# Tuning an antibody against RfaH

The target was the transcriptional activator RfaH from Vibrio scophthalmi.

Target sequence (residues named without a prefix): MDEIYSASSDCKRWFLVRCKSKQEQRASLNFSNQMITSYYPTIGVLKTSRGKTTLKQEALFPGYLFVHLDISSNYASKVNNTFGVYGFVNFAGKPQMVIA

Starting antibody Fv (heavy chain H: and light chain L:, each numbered sequentially): VH: QVQLQQSDAELVKPGASVKISCKASGYTLIFYEIHWVKQKPEQGLEWIGYILPYFGLIKYNEKFKGKATLTADKSSSTAYMQLNSLTSEDSAVYFCKMQYPDYWGQGTTLTVSS VL: DIVMTQSQKFMSTSLGNRVSVTCKASQNIDSDLAWFQQKPGQSPKTLIYSASDRHSGVPDRFTGSGSGTDFTLTINNVQSEDLAEYFCQQEYNPTDTFGGGTKLEIK

The predicted pose of the binder on its target:
């Protein structure tokens, strides 16, 4: 089977993961400790308070991260057991690959 | 503080449908989970489902599948809940709620009366 | 589904007292519990998330505690504006469920 990831193929893809409320940074640290690459996107938001404007970094997708892994590997099961994580976001019953 | 503005109260007949809107003032809601909650005076709060418009992610409480349809209009930054085949059991106050940060809409009262 | 139970439907207290509102989950939900306040004729307002973290602007006389299956909202130095109904909600999975609510009356 040509799709049985040959020894030369990189099978890692980006997946969307739902995190528990306000646990995204903790989940990201826990992924790093398990050698799982993750990405937690932020956006700069200008906030004005009492006449001062500051740039604050806020989550682009609160409650979500991206993980880069081979979904068929034993790392995939570790995602669901990571503190701060609900698990993969599934579309049609399968983990959603979000970056080609 | 974020303000979620819901559409006005509705008085409708059994068998009709209604579409309730929810809009965040000064914010785009397409990056947030927008949850919908039903409240009857004697029965507390029931979770209906959520939509996250950017990903097209929708989840329903199984009890409300077929009753409720969640949609959003990204260009107007408005979330909608349509309730179909209305009966008196659908008479309630319906809230939208932005999840994380948590902000609640003011509620929309639906009265289904013949 | 995760069933959330608030066994006390009504509670009465006096100004300045301490009260505790309890909530029990039908299974372990870690610390994934929120508390809401709903005053008569108003929408709910989030008080506590993650079992013990106060939402922005919530007075420090409101404290949340517990983990696993048993959770408590404690209101110290009860004020007249605390006349409300208090609900718990599990946040352990996205198909959330609420407790039945506890109405606090002030004598």
């Amino acid at each position: 089977m040509d799709e049985i990831y040959s020894a030369s193929s990189d099978c890692k893809r980006w997946f969307l993961v739902r995190c528990k409320s306000k646990q995204e940074q903790r989940a990201s640290l826990n992924f790093s400790n398990q050698m799982i690459t993750s990405y937690y996107p932020t956006i700069g938001v200008l906030k004005t308070s009492r006449g001062k404007t500051t740039l604050k970094q806020e989550a682009l997708f609160p409650g979500y991260l991206f993980v880069h892994l081979d979904i068929s590997s034993n790392y995939a099961s570790k995602v669901n057991n990571t503190f701060g994580v609900y698990g993969f976001v599934n579309f049609a019953g399968k983990p959603q690959m979000v970056i080609a | 503080q974020v303000q979620l503005q819901q559409s006005d109260a509705e008085l409708v007949k059994p068998g009709a449908s209604v579409k309730i809107s929810c809009k965040a003032s000064g914010y785009t809601l397409i990056f947030y989970e927008i949850h919908w909650v039903k409240q009857k005076p004697e029965q507390g709060l029931e979770w209906i489902g959520y939509i996250l418009p950017y990903f097209g992610l929708i989840k329903y409480n199984e009890k409300f599948k077929g009753k409720a349809t969640l949609t959003a209009d990204k260009s107007s930054s408005t979330a909608y809940m349509q309730l179909n085949s209305l009966t008196s059991e659908d008479s309630a106050v319906y809230f939208c709620k932005m999840q994380y940060p948590d902000y609640w809409g003011q509620g929309t009262t639906l009265t289904v009366s013949s | 589904d995760i069933v959330m139970t608030q066994s006390q439907k009504f509670m009465s207290t006096s100004l300045g007292n301490r009260v505790s509102v309890t909530c029990k989950a039908s299974q372990n939900i870690d610390s994934d519990l929120a508390w809401f306040q709903q005053k008569p004729g108003q929408s709910p307002k989030t008080l506590i998330y993650s079992a013990s973290d106060r939402h922005s602007g919530v007075p420090d006389r409101f404290t949340g505690s517990g983990s696993g299956t048993d959770f408590t909202l404690t209101i110290n130095n009860v004020q007249s504006e605390d006349l409300a109904e208090y609900f718990c909600q599990q946040e352990y999975n996205p198909t959330d469920t609420f407790g039945g609510g506890t109405k606090l009356e002030i004598k």

All structures and binding outcomes here are computer predictions, not measurements.

## Trial 1: L:D30N

The mutation L:D30N, in CDR-L1, left predicted binding about the same. The aspartate had formed a salt bridge with the target's K20, while the neutral asparagine made no lasting contact. Elsewhere, H:Y50 came to rest against R18. The lost bridge seemed dispensable, perhaps because L:D32 also paired with K20. The starting design remained the incumbent.

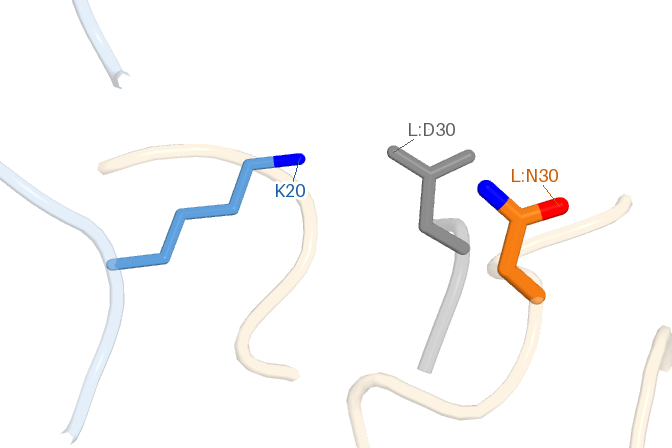
L:D30N beside target K20, with the old side chain in gray, the new one in orange and target residues in blue. The close-ups each come from a single predicted structure, whose polar contacts are dashed; the text follows the consensus of the predictions, so the two can differ.

## Trial 2: H:Y100D

In CDR-H3, H:Y100D was predicted to stabilize the complex. Tyrosine had lain against the target's K22 and P62. Aspartate kept the P62 contact and formed a salt bridge with K22, although it also sat near the negative E24. A smaller side chain, able to pair with lysine, plausibly suited this spot better. The variant became the incumbent.

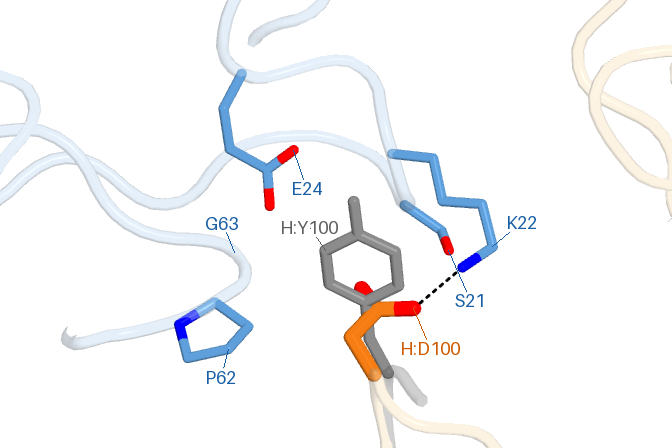
H:Y100D with target K22, E24 and P62.

## Trial 3: L:D30G

Removing a CDR-L1 side chain with L:D30G had little predicted effect. In the incumbent, the aspartate no longer touched the target consistently, and neither did glycine. As with asparagine, the result suggested that little depended on this position. The mutation was not kept.

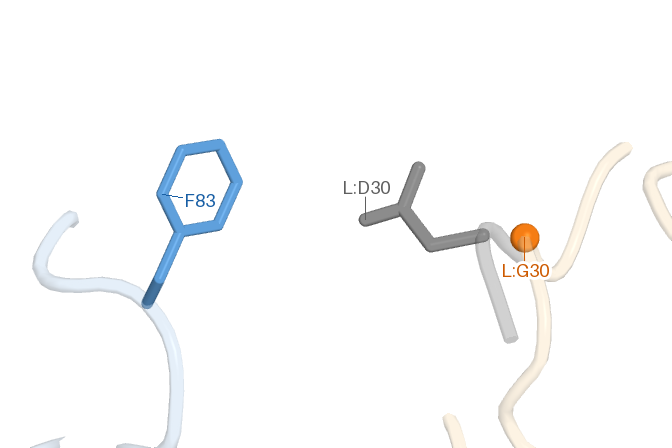
L:D30G with target F83.

## Trial 4: H:Y50W

H:Y50W, in CDR-H2, brought neither a predicted gain nor a loss. The tyrosine's hydrogen bond to target Y64 gave way to contact between tryptophan and R18. Aromatic rings often sit well against arginine, so the exchange may have been roughly even. Tyrosine stayed.

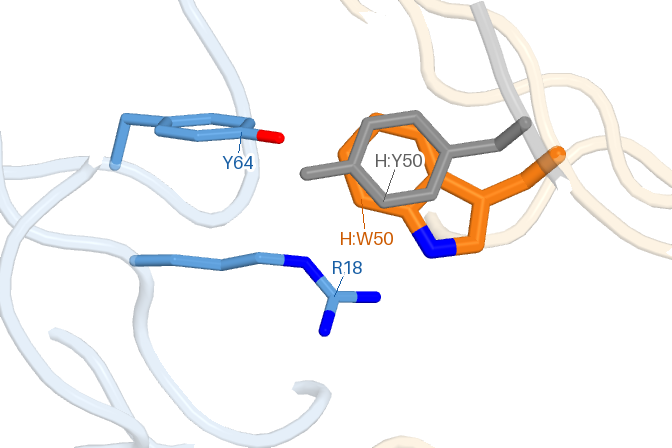
H:Y50W with target R18 and Y64.

## Trial 5: H:F31Y

Predicted binding was essentially unchanged by H:F31Y in CDR-H1. Phenylalanine had touched the target's F61, and tyrosine touched both F61 and L60. The added hydroxyl found no hydrogen-bond partner on the target, and the wider contact apparently counted for little. The incumbent stood.

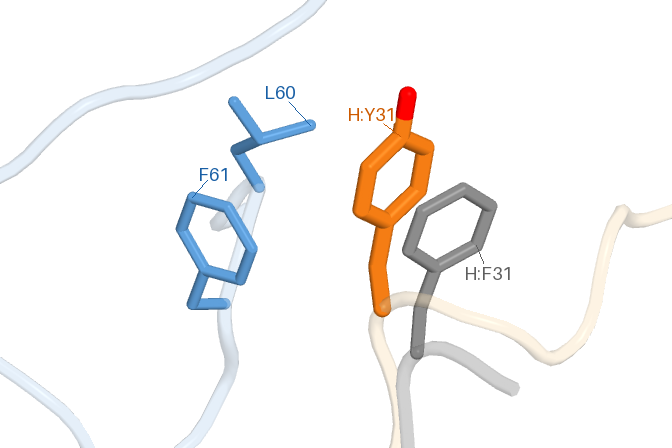
H:F31Y with target L60 and F61.

## Trial 6: H:F55I

With H:F55I in CDR-H2, predicted binding was weaker. Phenylalanine had nestled against a hydrophobic patch formed by the target's L16, F61 and F66. The variant could not be placed reliably, so its contacts were unknown. Isoleucine is hydrophobic too, but it may have lacked the reach and flat face this patch called for. It was discarded.

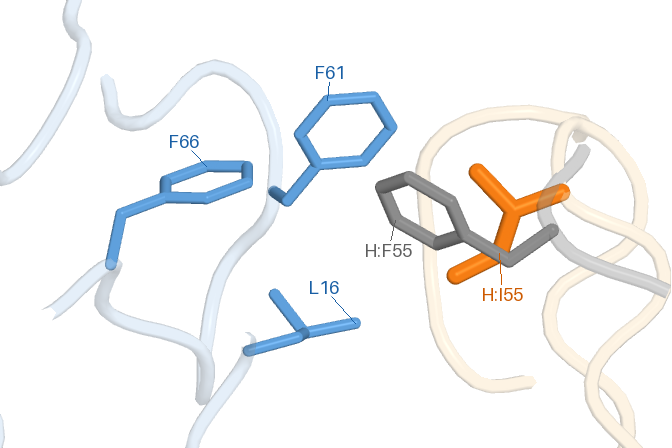
H:F55I with target L16, F61 and F66.

## Trial 7: H:E33Y

The CDR-H1 mutation H:E33Y was predicted to destabilize the complex severely. Glutamate had made a salt bridge with target R18, and had both touched and hydrogen-bonded to Y64. No trustworthy binding arrangement emerged for the variant. Tyrosine removed the charge and added a bulky ring, either of which could have hurt. Glutamate was retained.

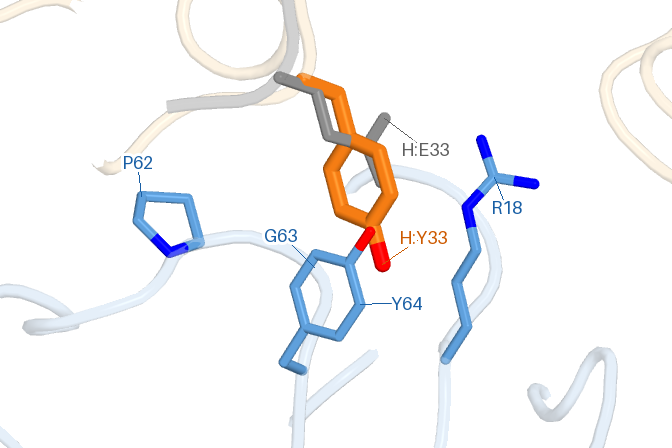
H:E33Y, with the variant laid onto the earlier design's pose, beside target R18, P62 and Y64.

## Trial 8: H:L57R

For H:L57R, in CDR-H2, the predicted effect was negative. Leucine had rested against the target's Y64 and V89. Arginine held on to V89 and hydrogen-bonded to the backbone of N90, but lost Y64. The new bond probably could not repay that loss and the cost of putting a charge on a nonpolar surface. Leucine stayed.

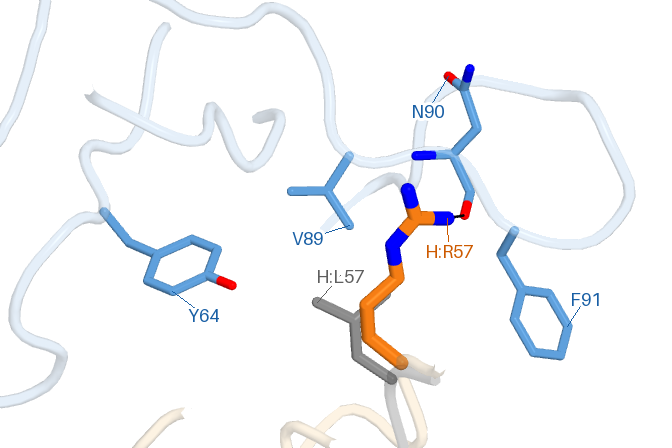
H:L57R with target Y64, V89 and N90.

## Trial 9: L:P94E

L:P94E, in CDR-L3, made predicted binding stronger. Proline had touched only the target's Y86. Glutamate preserved that contact and extended to R18, lying against it and forming a salt bridge. Adding a charge pair without surrendering the existing contact likely explained the gain. This design, carrying H:Y100D + L:P94E, became the incumbent.

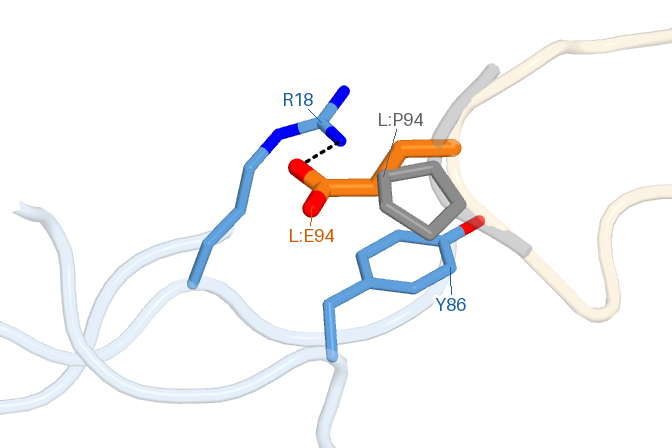
L:P94E with target R18 and Y86.

## Trial 10: H:F55P

Introducing H:F55P into CDR-H2 caused a large predicted loss. In the incumbent, the ring contacted the target's L16 and F61, whereas the variant's placement was too uncertain to interpret. Proline offers little reach and constrains the backbone, so it may have both vacated the patch and distorted the loop. It was dropped.

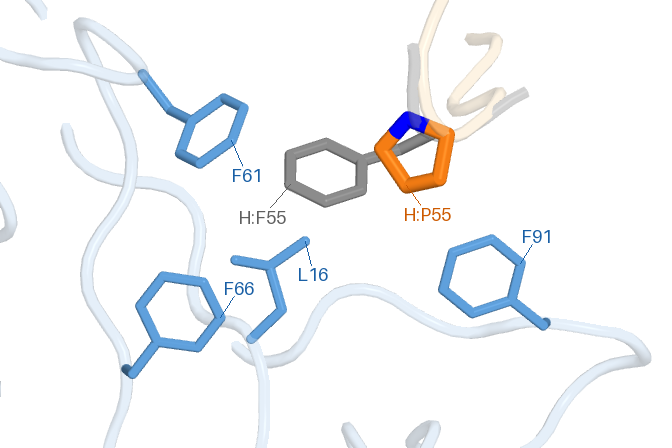
H:F55P, with the variant laid onto the earlier design's pose, beside target L16, F61 and F66.

## Trial 11: L:D32G

L:D32G, in CDR-L1, was predicted to destabilize the complex. Aspartate had supplied a salt bridge to target K20 and a hydrogen bond to Q23, and glycine replaced neither. Farther away, L:N93 gained contact with Y86, but L:E94 lost its bridge to R18. Unlike L:D30, this aspartate appeared to help anchor the light chain, and it was retained.

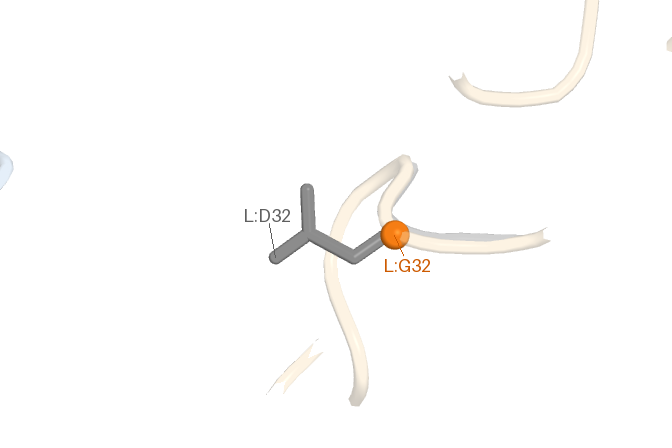
L:D32G, with the old binder laid onto the new pose and no target residue close enough to be drawn.

## Trial 12: H:E33T

Predicted binding held steady with H:E33T in CDR-H1. Threonine gave up the salt bridge to target R18 and the close packing with Y64, but kept a hydrogen bond to Y64. New hydrogen bonds, from H:Q99 to R18 and from H:D100 to S21, may have compensated.

The charge was thus dispensable here, pointing to bulk as tyrosine's likelier problem, although L:E94 now offered R18 a partner absent in that trial. The incumbent was unchanged.

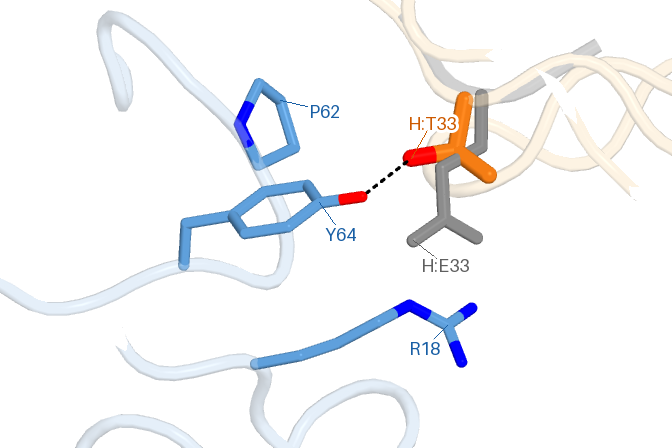
H:E33T with target R18 and Y64.

## Trial 13: H:D100W

The predicted effect of H:D100W, in CDR-H3, was negative. In this incumbent, aspartate touched the target's P62 and lay near E24, with no steady bridge to K22. Tryptophan contacted K22 and P62, much as the original tyrosine had. Both aromatics fared worse than aspartate, suggesting that a large ring was a poor fit. Aspartate stayed.

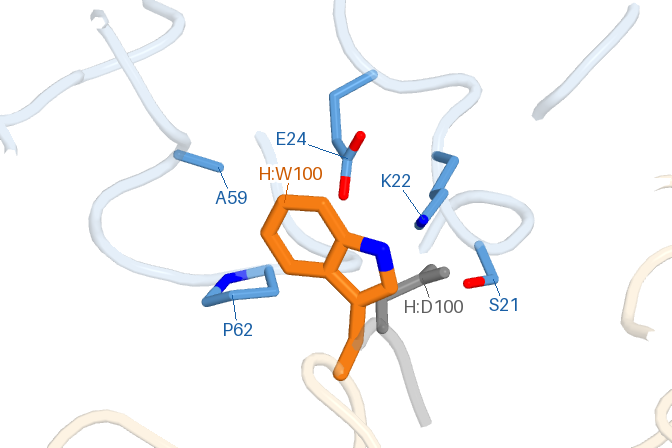
H:D100W with target K22, E24 and P62.

## Trial 14: H:Y50W

Tried on the current incumbent, H:Y50W again made no appreciable difference to predicted binding. This time the CDR-H2 tyrosine both touched and hydrogen-bonded to target R18. Tryptophan kept only the packing, and L:E94 stopped lying against R18. Either ring seemed adequate beside the arginine, and the mutation was not adopted.

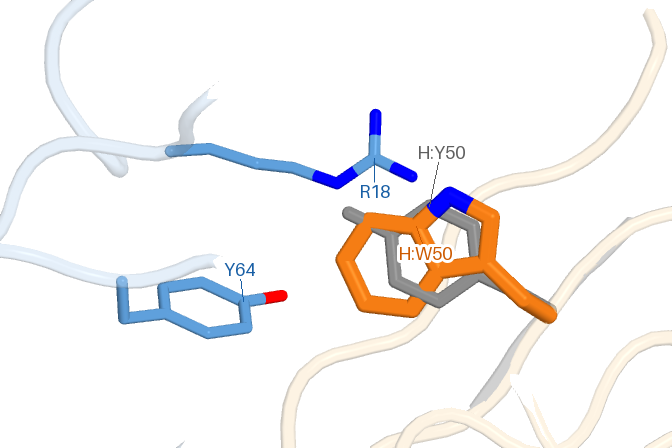
H:Y50W with target R18 and Y64.

## Trial 15: H:F31R

H:F31R, in CDR-H1, produced a large predicted gain. Phenylalanine had touched only the target's F61. Arginine lay along both L60 and F61 and hydrogen-bonded to the L60 backbone, while L:E94 lost its packing against R18 but kept the salt bridge.

Tyrosine had reached the same residues without benefit, so the backbone bond was the likeliest source of the gain. Arginine can cover a nonpolar surface with its stem while its tip donates hydrogen bonds. The variant became the incumbent.

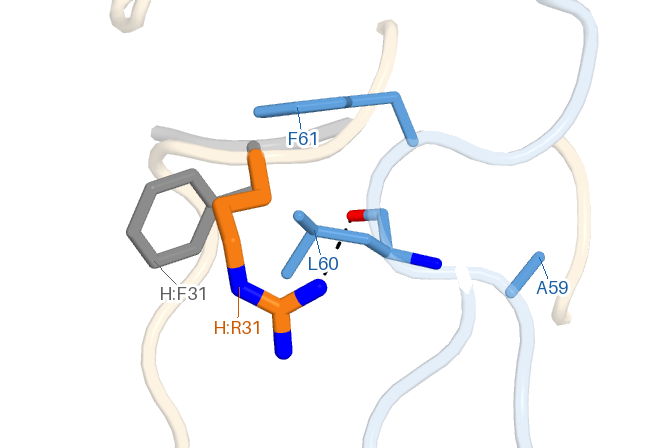
H:F31R with target L60 and F61.

## Trial 16: H:Q99R

With H:Q99R in CDR-H3, predicted binding stayed level. Glutamine had hydrogen-bonded to target S21. Arginine instead bonded to the backbones of C19 and G63, but brought its positive charge close to R18. Repulsion and the lost S21 bond may have canceled the benefit. The mutation was not carried forward.

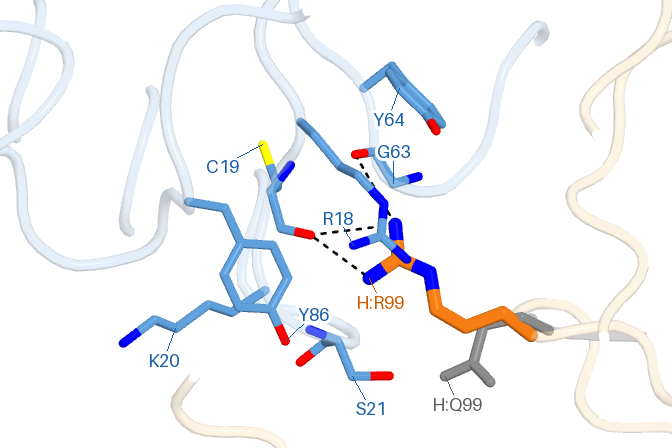
H:Q99R with target R18, C19, S21 and G63.

## Trial 17: H:D100G

The predicted effect of H:D100G, in CDR-H3, was neutral. Glycine gave up the side-chain salt bridge to target K22 and the P62 contact, but also removed the negative charge near E24. Its backbone hydrogen-bonded to K22, H:D102 took over the bridge, and L:D32 settled against K20. With glycine matching aspartate, the earlier gain here may have owed much to removing bulk. The incumbent was kept.

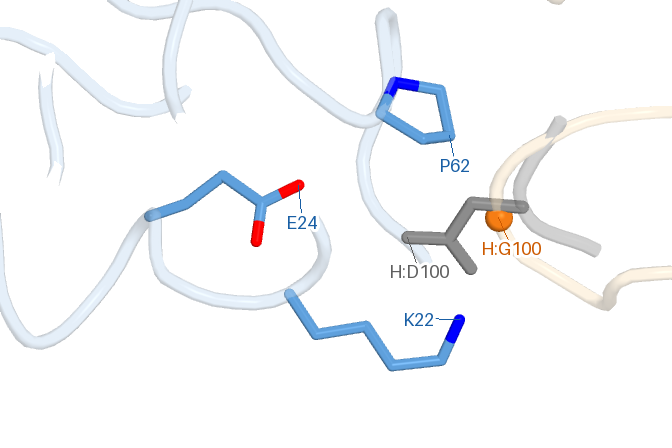
H:D100G with target K22, E24 and P62.

## The resulting design

The best design carried H:F31R + H:Y100D + L:P94E. Its predicted binding was far stronger than the starting antibody's, and its interface was modelled with confidence.

Final sequences: VH: QVQLQQSDAELVKPGASVKISCKASGYTLIRYEIHWVKQKPEQGLEWIGYILPYFGLIKYNEKFKGKATLTADKSSSTAYMQLNSLTSEDSAVYFCKMQDPDYWGQGTTLTVSS VL: DIVMTQSQKFMSTSLGNRVSVTCKASQNIDSDLAWFQQKPGQSPKTLIYSASDRHSGVPDRFTGSGSGTDFTLTINNVQSEDLAEYFCQQEYNETDTFGGGTKLEIK

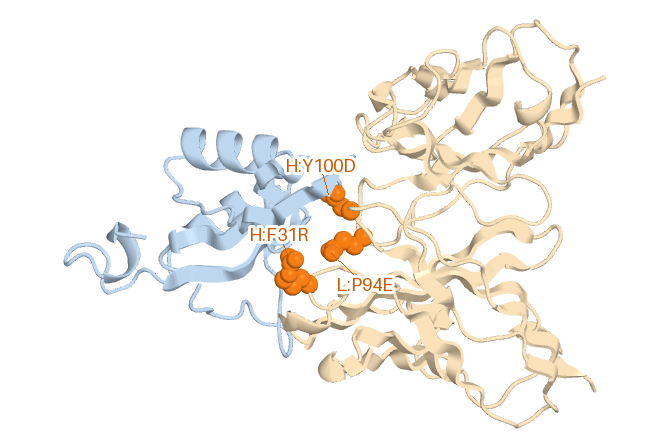
The whole final complex, with the target in pale blue, the binder in pale orange and side chains that differ from the start as orange spheres.

## What this target wants

On the target's nonpolar surface, the predictions favored phenylalanine at H:55 against L16 and F61, and leucine at H:57 against Y64, V89 and F91. At H:31, they favored arginine, which could cover L60 and F61 while bonding to the backbone. H:Y32, H:L52 and H:Y54 also contacted this region but were never varied.

Around the target's basic residues, they favored well-placed acids: L:D32 for K20 and L:E94 for R18. H:33 accepted glutamate or threonine, both hydrogen-bonding to Y64, and H:50 accepted tyrosine or tryptophan beside R18. Near K22 and E24, H:100 did best with a small residue, either aspartate or glycine. L:30 was indifferent to the replacements tried, and arginine at H:99 offered no advantage.

The predictions argued against large aromatics at H:33 and H:100, isoleucine or proline at H:55, arginine at H:57, and stripping the side chain from L:32.